Mutational analysis of a minibinder against a Paenibacillus GCN5 family acetyltransferase

Target acetyltransferase sequence: MGIQIINLADRMEYYETVCQWIWKQWASDKPIENVRYAVSHNSQTDRVPMTFVALEGEEAVGTVSFWMNDLSFRQDLSPWLACLYVSEEHRGKGIPRELQNRVIEEAKKLGYNELYLITTHDDYYERSGWDFIERAPKPSGDFTKIYRKDLTI

Starting minibinder sequence: DEEPSASASGGNGKSREAFFNPGLSELEYKLLKEMQKYSKLWDKARKEGDEKAKEKARKKFREAKRAEREEHRKQQAKKRQ

Folding the sequences together gives this model.
Amino acid sequence: MGIQIINLADRMEYYETVCQWIWKQWASDKPIENVRYAVSHNSQTDRVPMTFVALEGEEAVGTVSFWMNDLSFRQDLSPWLACLYVSEEHRGKGIPRELQNRVIEEAKKLGYNELYLITTHDDYYERSGWDFIERAPKPSGDFTKIYRKDLTI
Amino acid sequence: DEEPSASASGGNGKSREAFFNPGLSELEYKLLKEMQKYSKLWDKARKEGDEKAKEKARKKFREAKRAEREEHRKQQAKKRQ
Repeated sequence: MGIQIINLADRMEYYETVCQWIWKQWASDKPIENVRYAVSHNSQTDRVPMTFVALEGEEAVGTVSFWMNDLSFRQDLSPWLACLYVSEEHRGKGIPRELQNRVIEEAKKLGYNELYLITTHDDYYERSGWDFIERAPKPSGDFTKIYRKDLTI
Repeated sequence: DEEPSASASGGNGKSREAFFNPGLSELEYKLLKEMQKYSKLWDKARKEGDEKAKEKARKKFREAKRAEREEHRKQQAKKRQ
């Protein structure tokens, strides 16, 4: 059984699982309802924002989001790959690459020429074919790294 | 082959700005909890092969989602006044 990537808006039985993952990773100091609200409104079928889920069989094993913006200081950059997560027991199977490819495919389908992300990881995204652009501040005062993928090639 | 252990976008447990809440009404909060409840029941019924429970949970989820969107619109209209 291979990995299937689905749009969460079509398969909302996975909604709470995705919310729990995102909450633990990026919002654990806030009520989980903030994540539930965001995921509910950021899960569209035919335009950004979208949420994708990786399935192995019928088991949810990872998620990625496709947003208009993920760094508020850089409103000049859009769209974005965000919130890429793979469950611990399913790592090492190439699932992060499959999720990235799904967002790239959707962005091309919708006519975008570029895709951005921010991360604190070193070197991973260069090996995945992303271009490092710059170190940039977040509103928190912390720094992050902006990567870009050219969708015209 | 190395893969991110948790997150590609820099997760460290601190809140992302995207998850700040602009102030949910009590009813919006309740309806989001209903959506969570029925999503869990839906998933459980799927795993168990219980088609009747699955359809019931799906329907209840859709009802809660519809109600949440309606309440959200009402709250946004109030805030504009």

The site had two parts. The long N-terminal loop of the 81-residue binder ran past target W26, D70 and C83 and set its own F19 among largely hydrophobic side chains. The two binder helices lay against a helical target surface spanning M12 to E16 and E33 to H41. All structures and binding outcomes described here were computed, not measured.

Each round mutated the reference, meaning the best design so far, and was compared with it. Residues belong to the binder unless assigned to the target.

Round 1. K40Y, in helix 1, left predicted affinity about the same. The lysine had rested against target E16, whereas the tyrosine found no lasting partner, suggesting that this contact was dispensable.

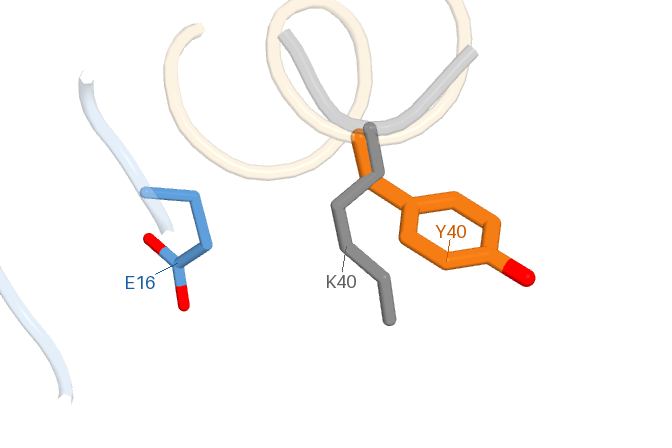
K40Y beside target E16, with the old side chain in gray, the new one in orange and the target in blue. Each close-up shows one of several predicted models, with close polar atoms joined by dashes; the text follows the consensus of the predictions, so the two can differ.

Round 2. G11M, in the loop, had little effect on predicted binding. Glycine had only grazed target W26 and Q25, and methionine made no steady contact despite its added hydrophobic surface.

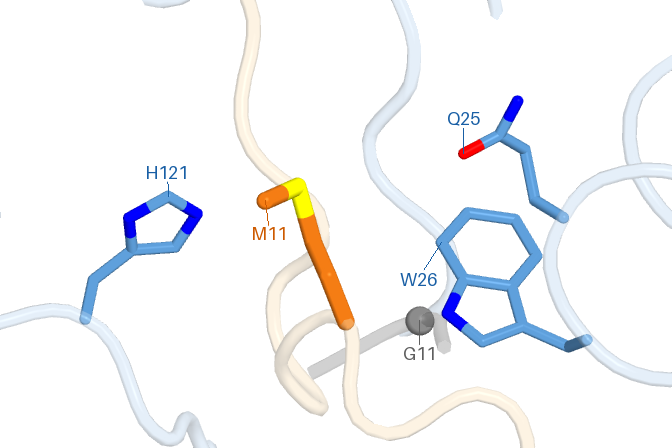
G11M with target Q25, W26 and H121.

Round 3. Y29I, in helix 1, was predicted to improve binding and was carried forward. Isoleucine only brushed target E33, against which tyrosine had packed, but L24 now reached that residue and E3 gained a hydrogen bond to the target K93 backbone. The smaller side chain may have let its neighbours settle closer.

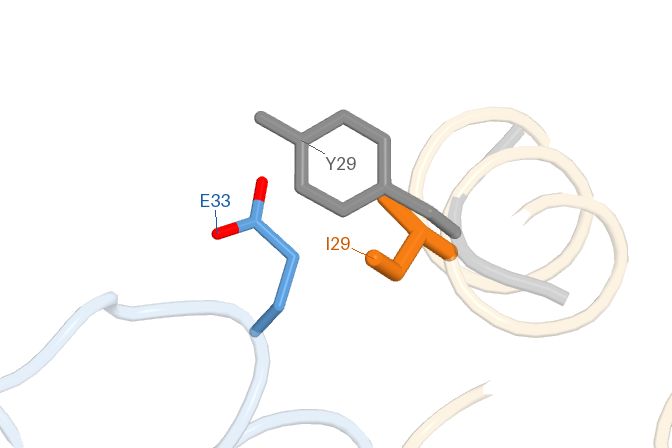
Y29I with target E33.

Round 4. H72M, in helix 2, left predicted affinity essentially unchanged. Methionine preserved the packing against target Y37 and H41 but lost the hydrogen bond to that tyrosine, so the bond appeared nonessential.

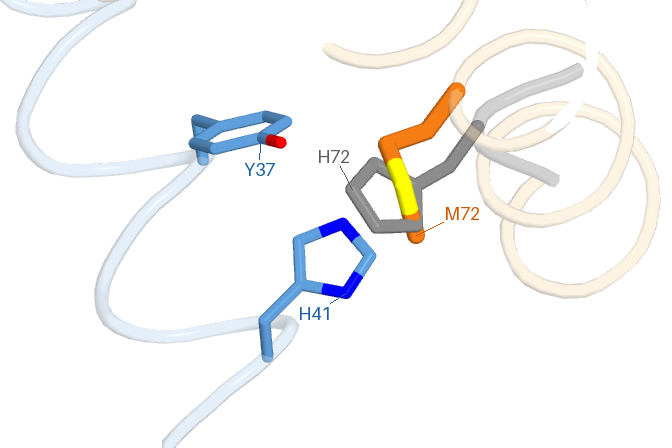
H72M with target Y37 and H41.

Round 5. R62Y, in helix 2, was expected neither to enhance nor to reduce affinity. Arginine had lacked a steady partner, and the new contact between tyrosine and target M12 brought no evident benefit.

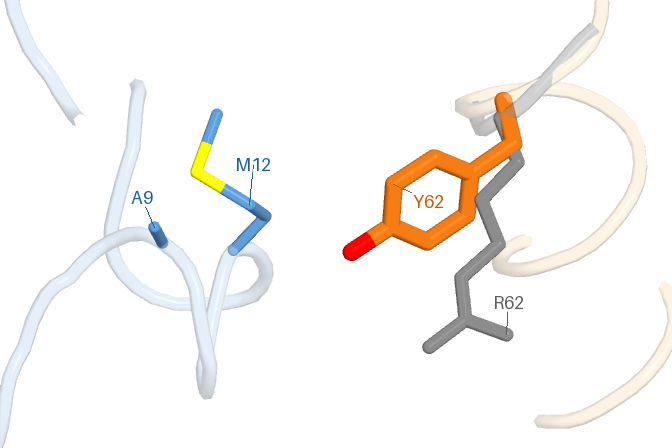
R62Y with target A9 and M12.

Round 6. With R16N+F20D+R69M, predicted binding was stronger, and this variant became the reference. In the loop, N16 replaced a salt bridge to target D70 with a hydrogen bond and added a backbone hydrogen bond to target K30. D20 formed a salt bridge with that lysine, plausibly a better match for its charge than phenylalanine. In helix 2, M69 still lay against target H41 but lost the arginine's bond to the target S40 backbone. No single mutation could be credited.

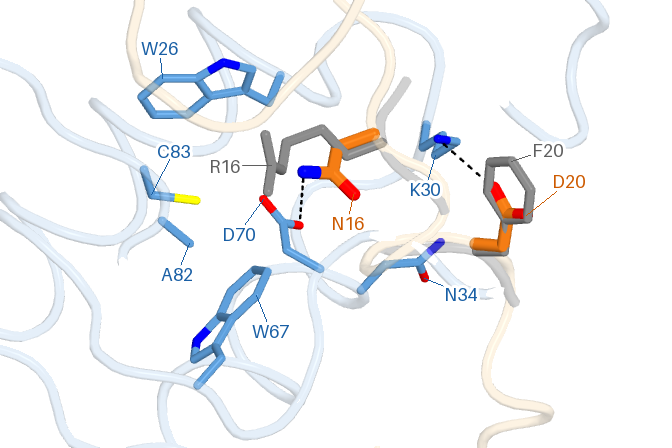
R16N+F20D with target W26, K30 and D70.

Round 7. D43N, in helix 1, was predicted to destabilize the complex greatly. The contact with target E13 disappeared, and S39 and W42 lost contacts with target M12 while gaining others nearby. This suggested a shifted helix, although the contacts did not explain why removing a negative charge beside a glutamate should be so costly.

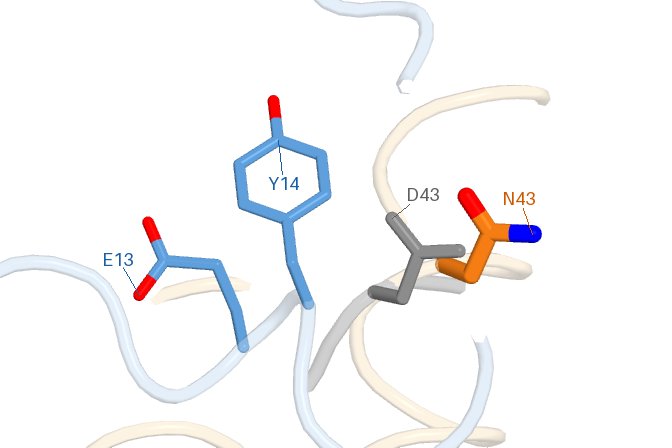
D43N with target E13 and Y14.

Round 8. With S7G+D43P+R46G, predicted affinity decreased sharply. In the loop, G7 traded several faint contacts for a backbone hydrogen bond with target L84. In helix 1, P43 still touched target E13, but G46 lost the arginine's contact with target Y14. Proline and glycine both tend to weaken helices, a possible cause that was not tested separately.

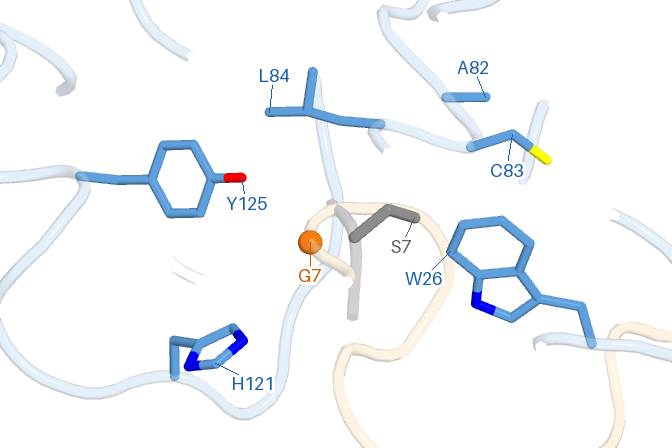
S7G with target W26, L84 and Y125.

Round 9. Q36G, in helix 1, was expected to enhance affinity greatly and was adopted into the reference. Glutamine had pressed against target E16 and R36, which glycine scarcely reached. Meanwhile, K33 gained contact with target E33, S39 with target E16 and W42 with target Y14, although the latter two lost contacts with target M12. Removing the side chain probably let the helix seat more snugly.

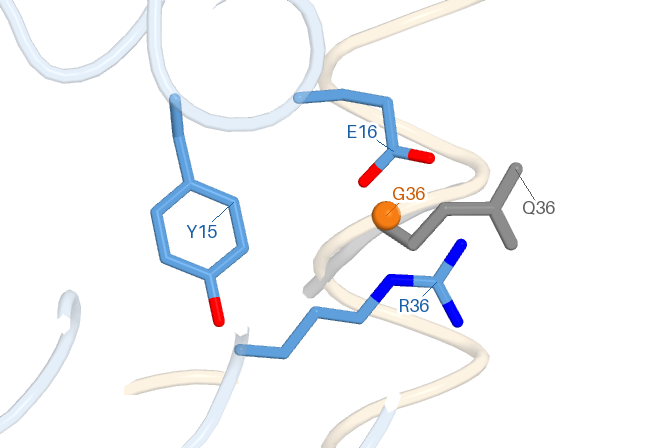
Q36G with target Y15, E16 and R36.

Round 10. S9A, in the loop, made no appreciable difference to predicted binding. Serine had hydrogen-bonded to target W26, D70, C83 and I118, whereas alanine made only a backbone bond with target C83. The contacts did not explain this tolerance.

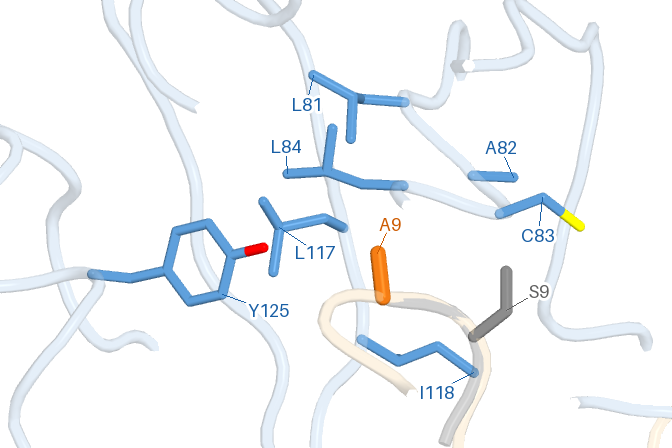
S9A with target A82, C83 and I118.

Round 11. S15N+N16S+H72M gave a predicted affinity close to that of the reference. In the loop, N15 exchanged hydrogen bonds to target D29 and K30 for contact with target S140, and S16 stayed against target W26 but lost the bonds to it and to target D70. M72 behaved as in round 4. Renewed contacts between helix 1 and target M12 may have offset these losses.

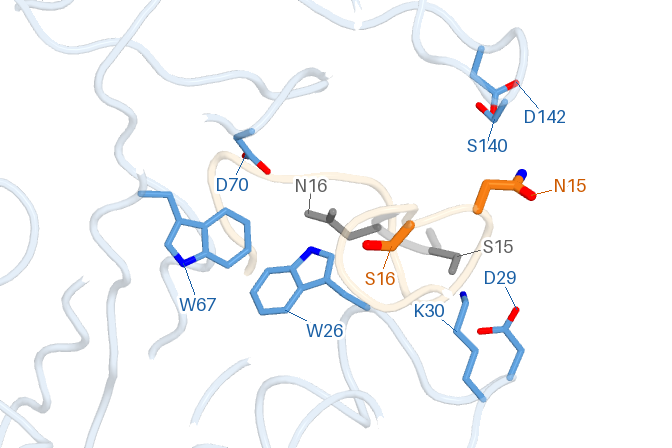
S15N+N16S with target W26, D29, K30, D70 and S140.

Round 12. S5K+K33H+F61V was predicted neither to improve nor to impair binding. In the loop, K5 lost the backbone pairing with target V86 and hydrogen-bonded through its backbone to target R91, bringing like charges together. H33 in helix 1 withdrew from target E33, and V61 in helix 2 kept target M12 but lost target Y15. The individual effects may have been small or offsetting.

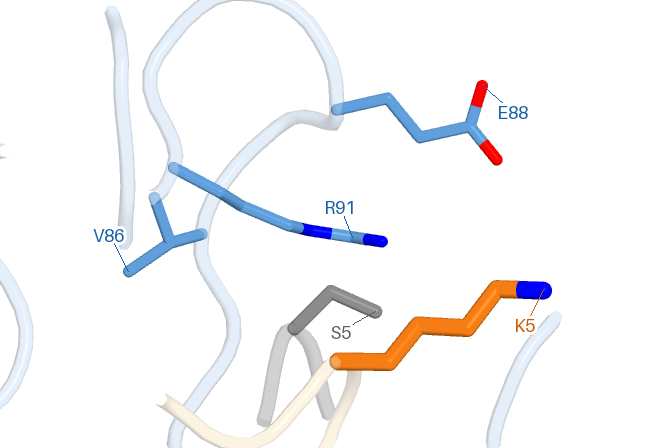
S5K with target V86, E88 and R91.

Round 13. With L32W, in helix 1, predicted binding was much weaker. Leucine had fitted against target E33, R36 and Y37; tryptophan left the first of these and reached target S40. Helix 2 lost packing against target M12, E13 and H41, suggesting that the bulky ring wedged it away from the surface.

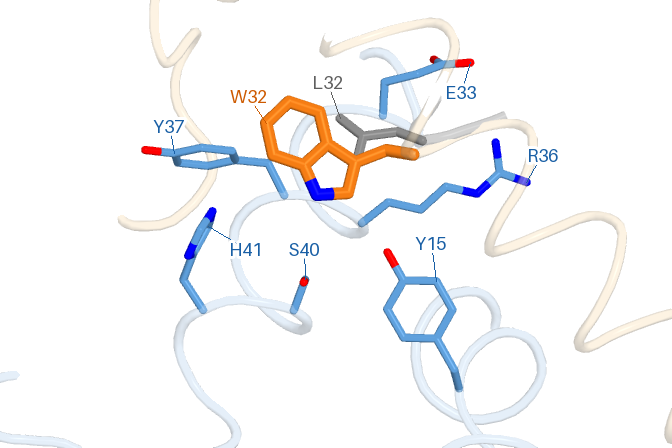
L32W with target E33, R36, Y37 and S40.

Round 14. S5E, in the loop, left predicted affinity about level. Glutamate retained the backbone pairing with target V86 and added a salt bridge to target R91. Such bridges often yield little where water competes, and the loss of the G13 backbone bond to target Q25 may also have cancelled a gain.

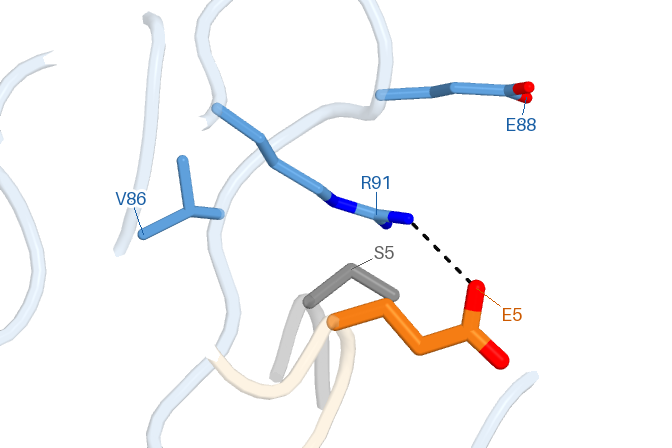
S5E with target V86, E88 and R91.

Round 15. S5N likewise had little effect on predicted binding. Asparagine gave up target V86 and R91 and only skimmed target H121. Together with the lysine and glutamate variants, this pointed to a permissive loop position.

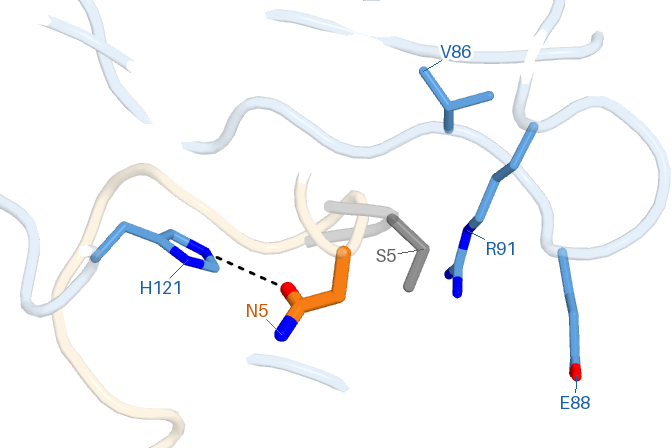
S5N with target V86, R91 and H121.

Round 16. A6P, in the loop, was predicted neither to stabilize nor to destabilize the complex. Alanine had touched target Q25 and made a backbone hydrogen bond to target H121. Proline instead packed against that histidine, apparently an even exchange.

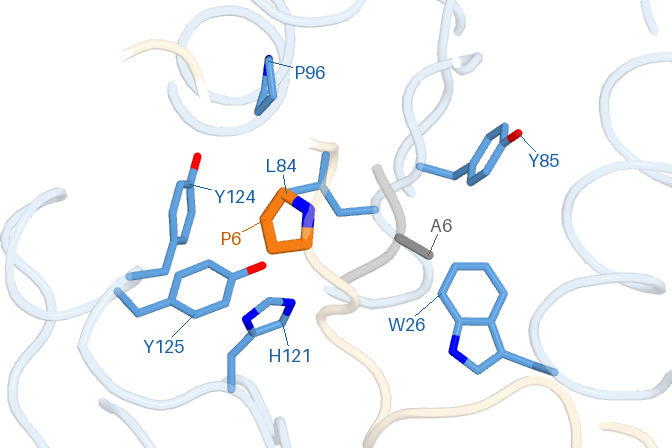
A6P with target W26, H121 and Y124.

Round 17. F61V alone, in helix 2, left predicted binding much as it was. Valine again kept target M12 and lost target Y15. New hydrogen bonds from K65 and E68 to target S40 may have compensated for the missing ring.

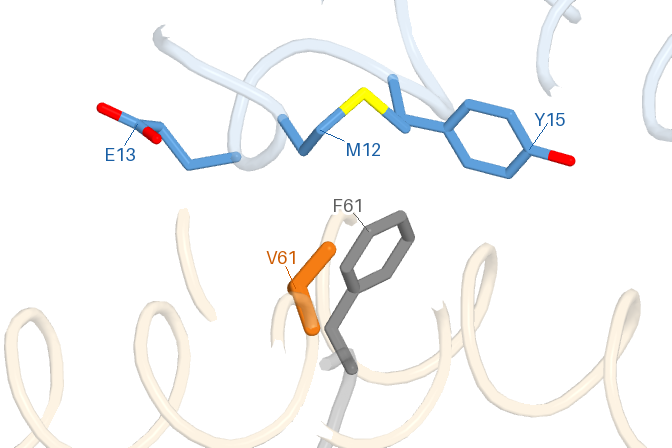
F61V with target M12, E13 and Y15.

Round 18. G36F, in helix 1, was expected to reduce affinity substantially. Phenylalanine packed against target E16 and R36, as glutamine once had, while L32 and K33 lost target E33 and S39 lost its bond to the target Y15 backbone. A large side chain here seemed to hold the helix out of position.

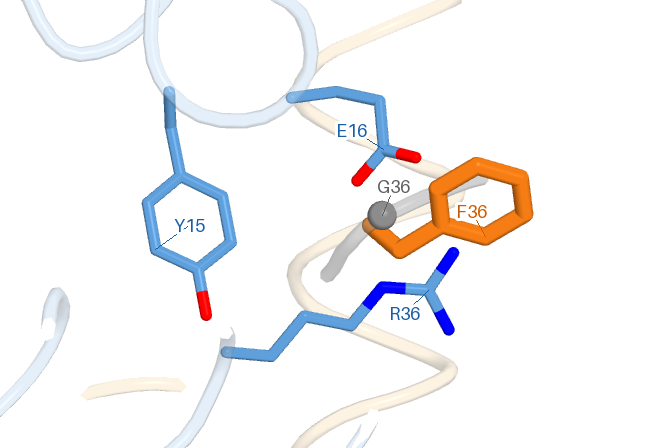
G36F with target Y15, E16 and R36.

Round 19. A18Y+G36W+R58N was predicted to impair binding severely. In the loop, Y18 kept the alanine's contact with target W67 and added hydrogen bonds to target N69, L71 and S72. In helix 2, N58 lost the salt bridge to target E13. W36 lay against target E16 and R36, and L32 and S39 suffered the same losses as in round 18. Crowding at position 36 was therefore a likely contributor, although it was not isolated.

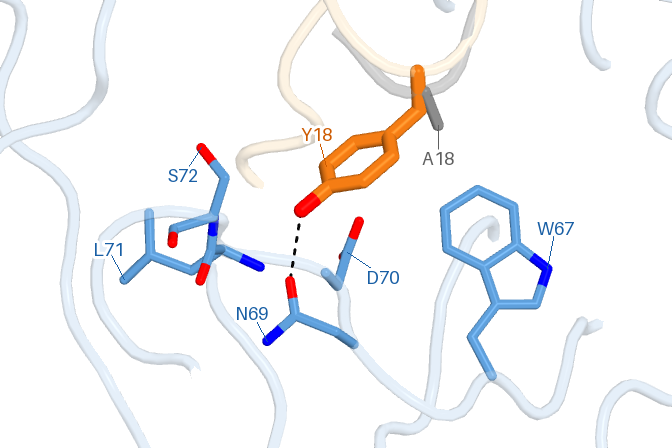
A18Y with target W67, N69, D70, L71 and S72.

The best design was the reference established in round 9. It carried R16N+F20D+Y29I+Q36G+R69M, its interface was modelled with confidence, and its predicted binding was far stronger than that of the starting design.

Final minibinder sequence: DEEPSASASGGNGKSNEAFDNPGLSELEIKLLKEMGKYSKLWDKARKEGDEKAKEKARKKFREAKRAEMEEHRKQQAKKRQ

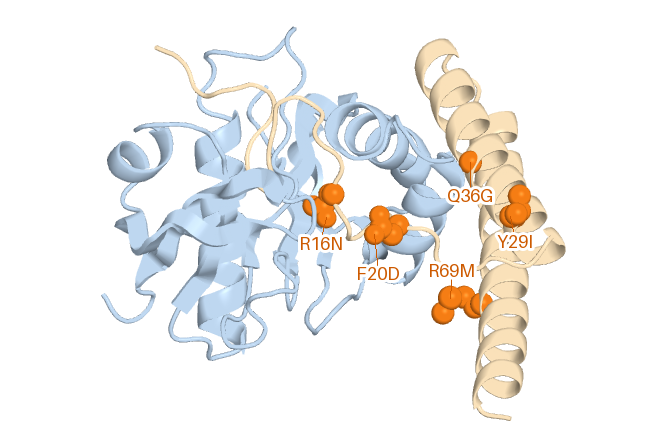
The final complex, with the target in pale blue, the binder in pale orange and side chains that differ from the start as orange spheres.

Overall, the predictions favored a close fit of helix 1: glycine at position 36, opposite target E16 and R36; leucine at 32, against target E33, R36 and Y37; and isoleucine over tyrosine at 29. They also favored keeping D43, for reasons the contacts left unclear. S39, W42 and the R58 salt bridge engaged the stretch around target E13, while M69 and H72 covered target H41.

In the modelled loop, aromatic F19, which was never varied, sat among target I22, W26, V35 and W67. Short polar side chains lay nearby, N16 facing target D70 and acidic D20 facing target K30, and were favored as a set with M69. Positions 5, 6, 9, 11, 40, 61, 62 and 72 tolerated the substitutions tried, without predicted gain. The predictions argued against large side chains at 36, tryptophan at 32, asparagine at 43 and the combination that included proline at 43 and glycine at 46. Added contacts alone did not ensure higher predicted affinity, particularly when they came at the expense of neighbouring ones.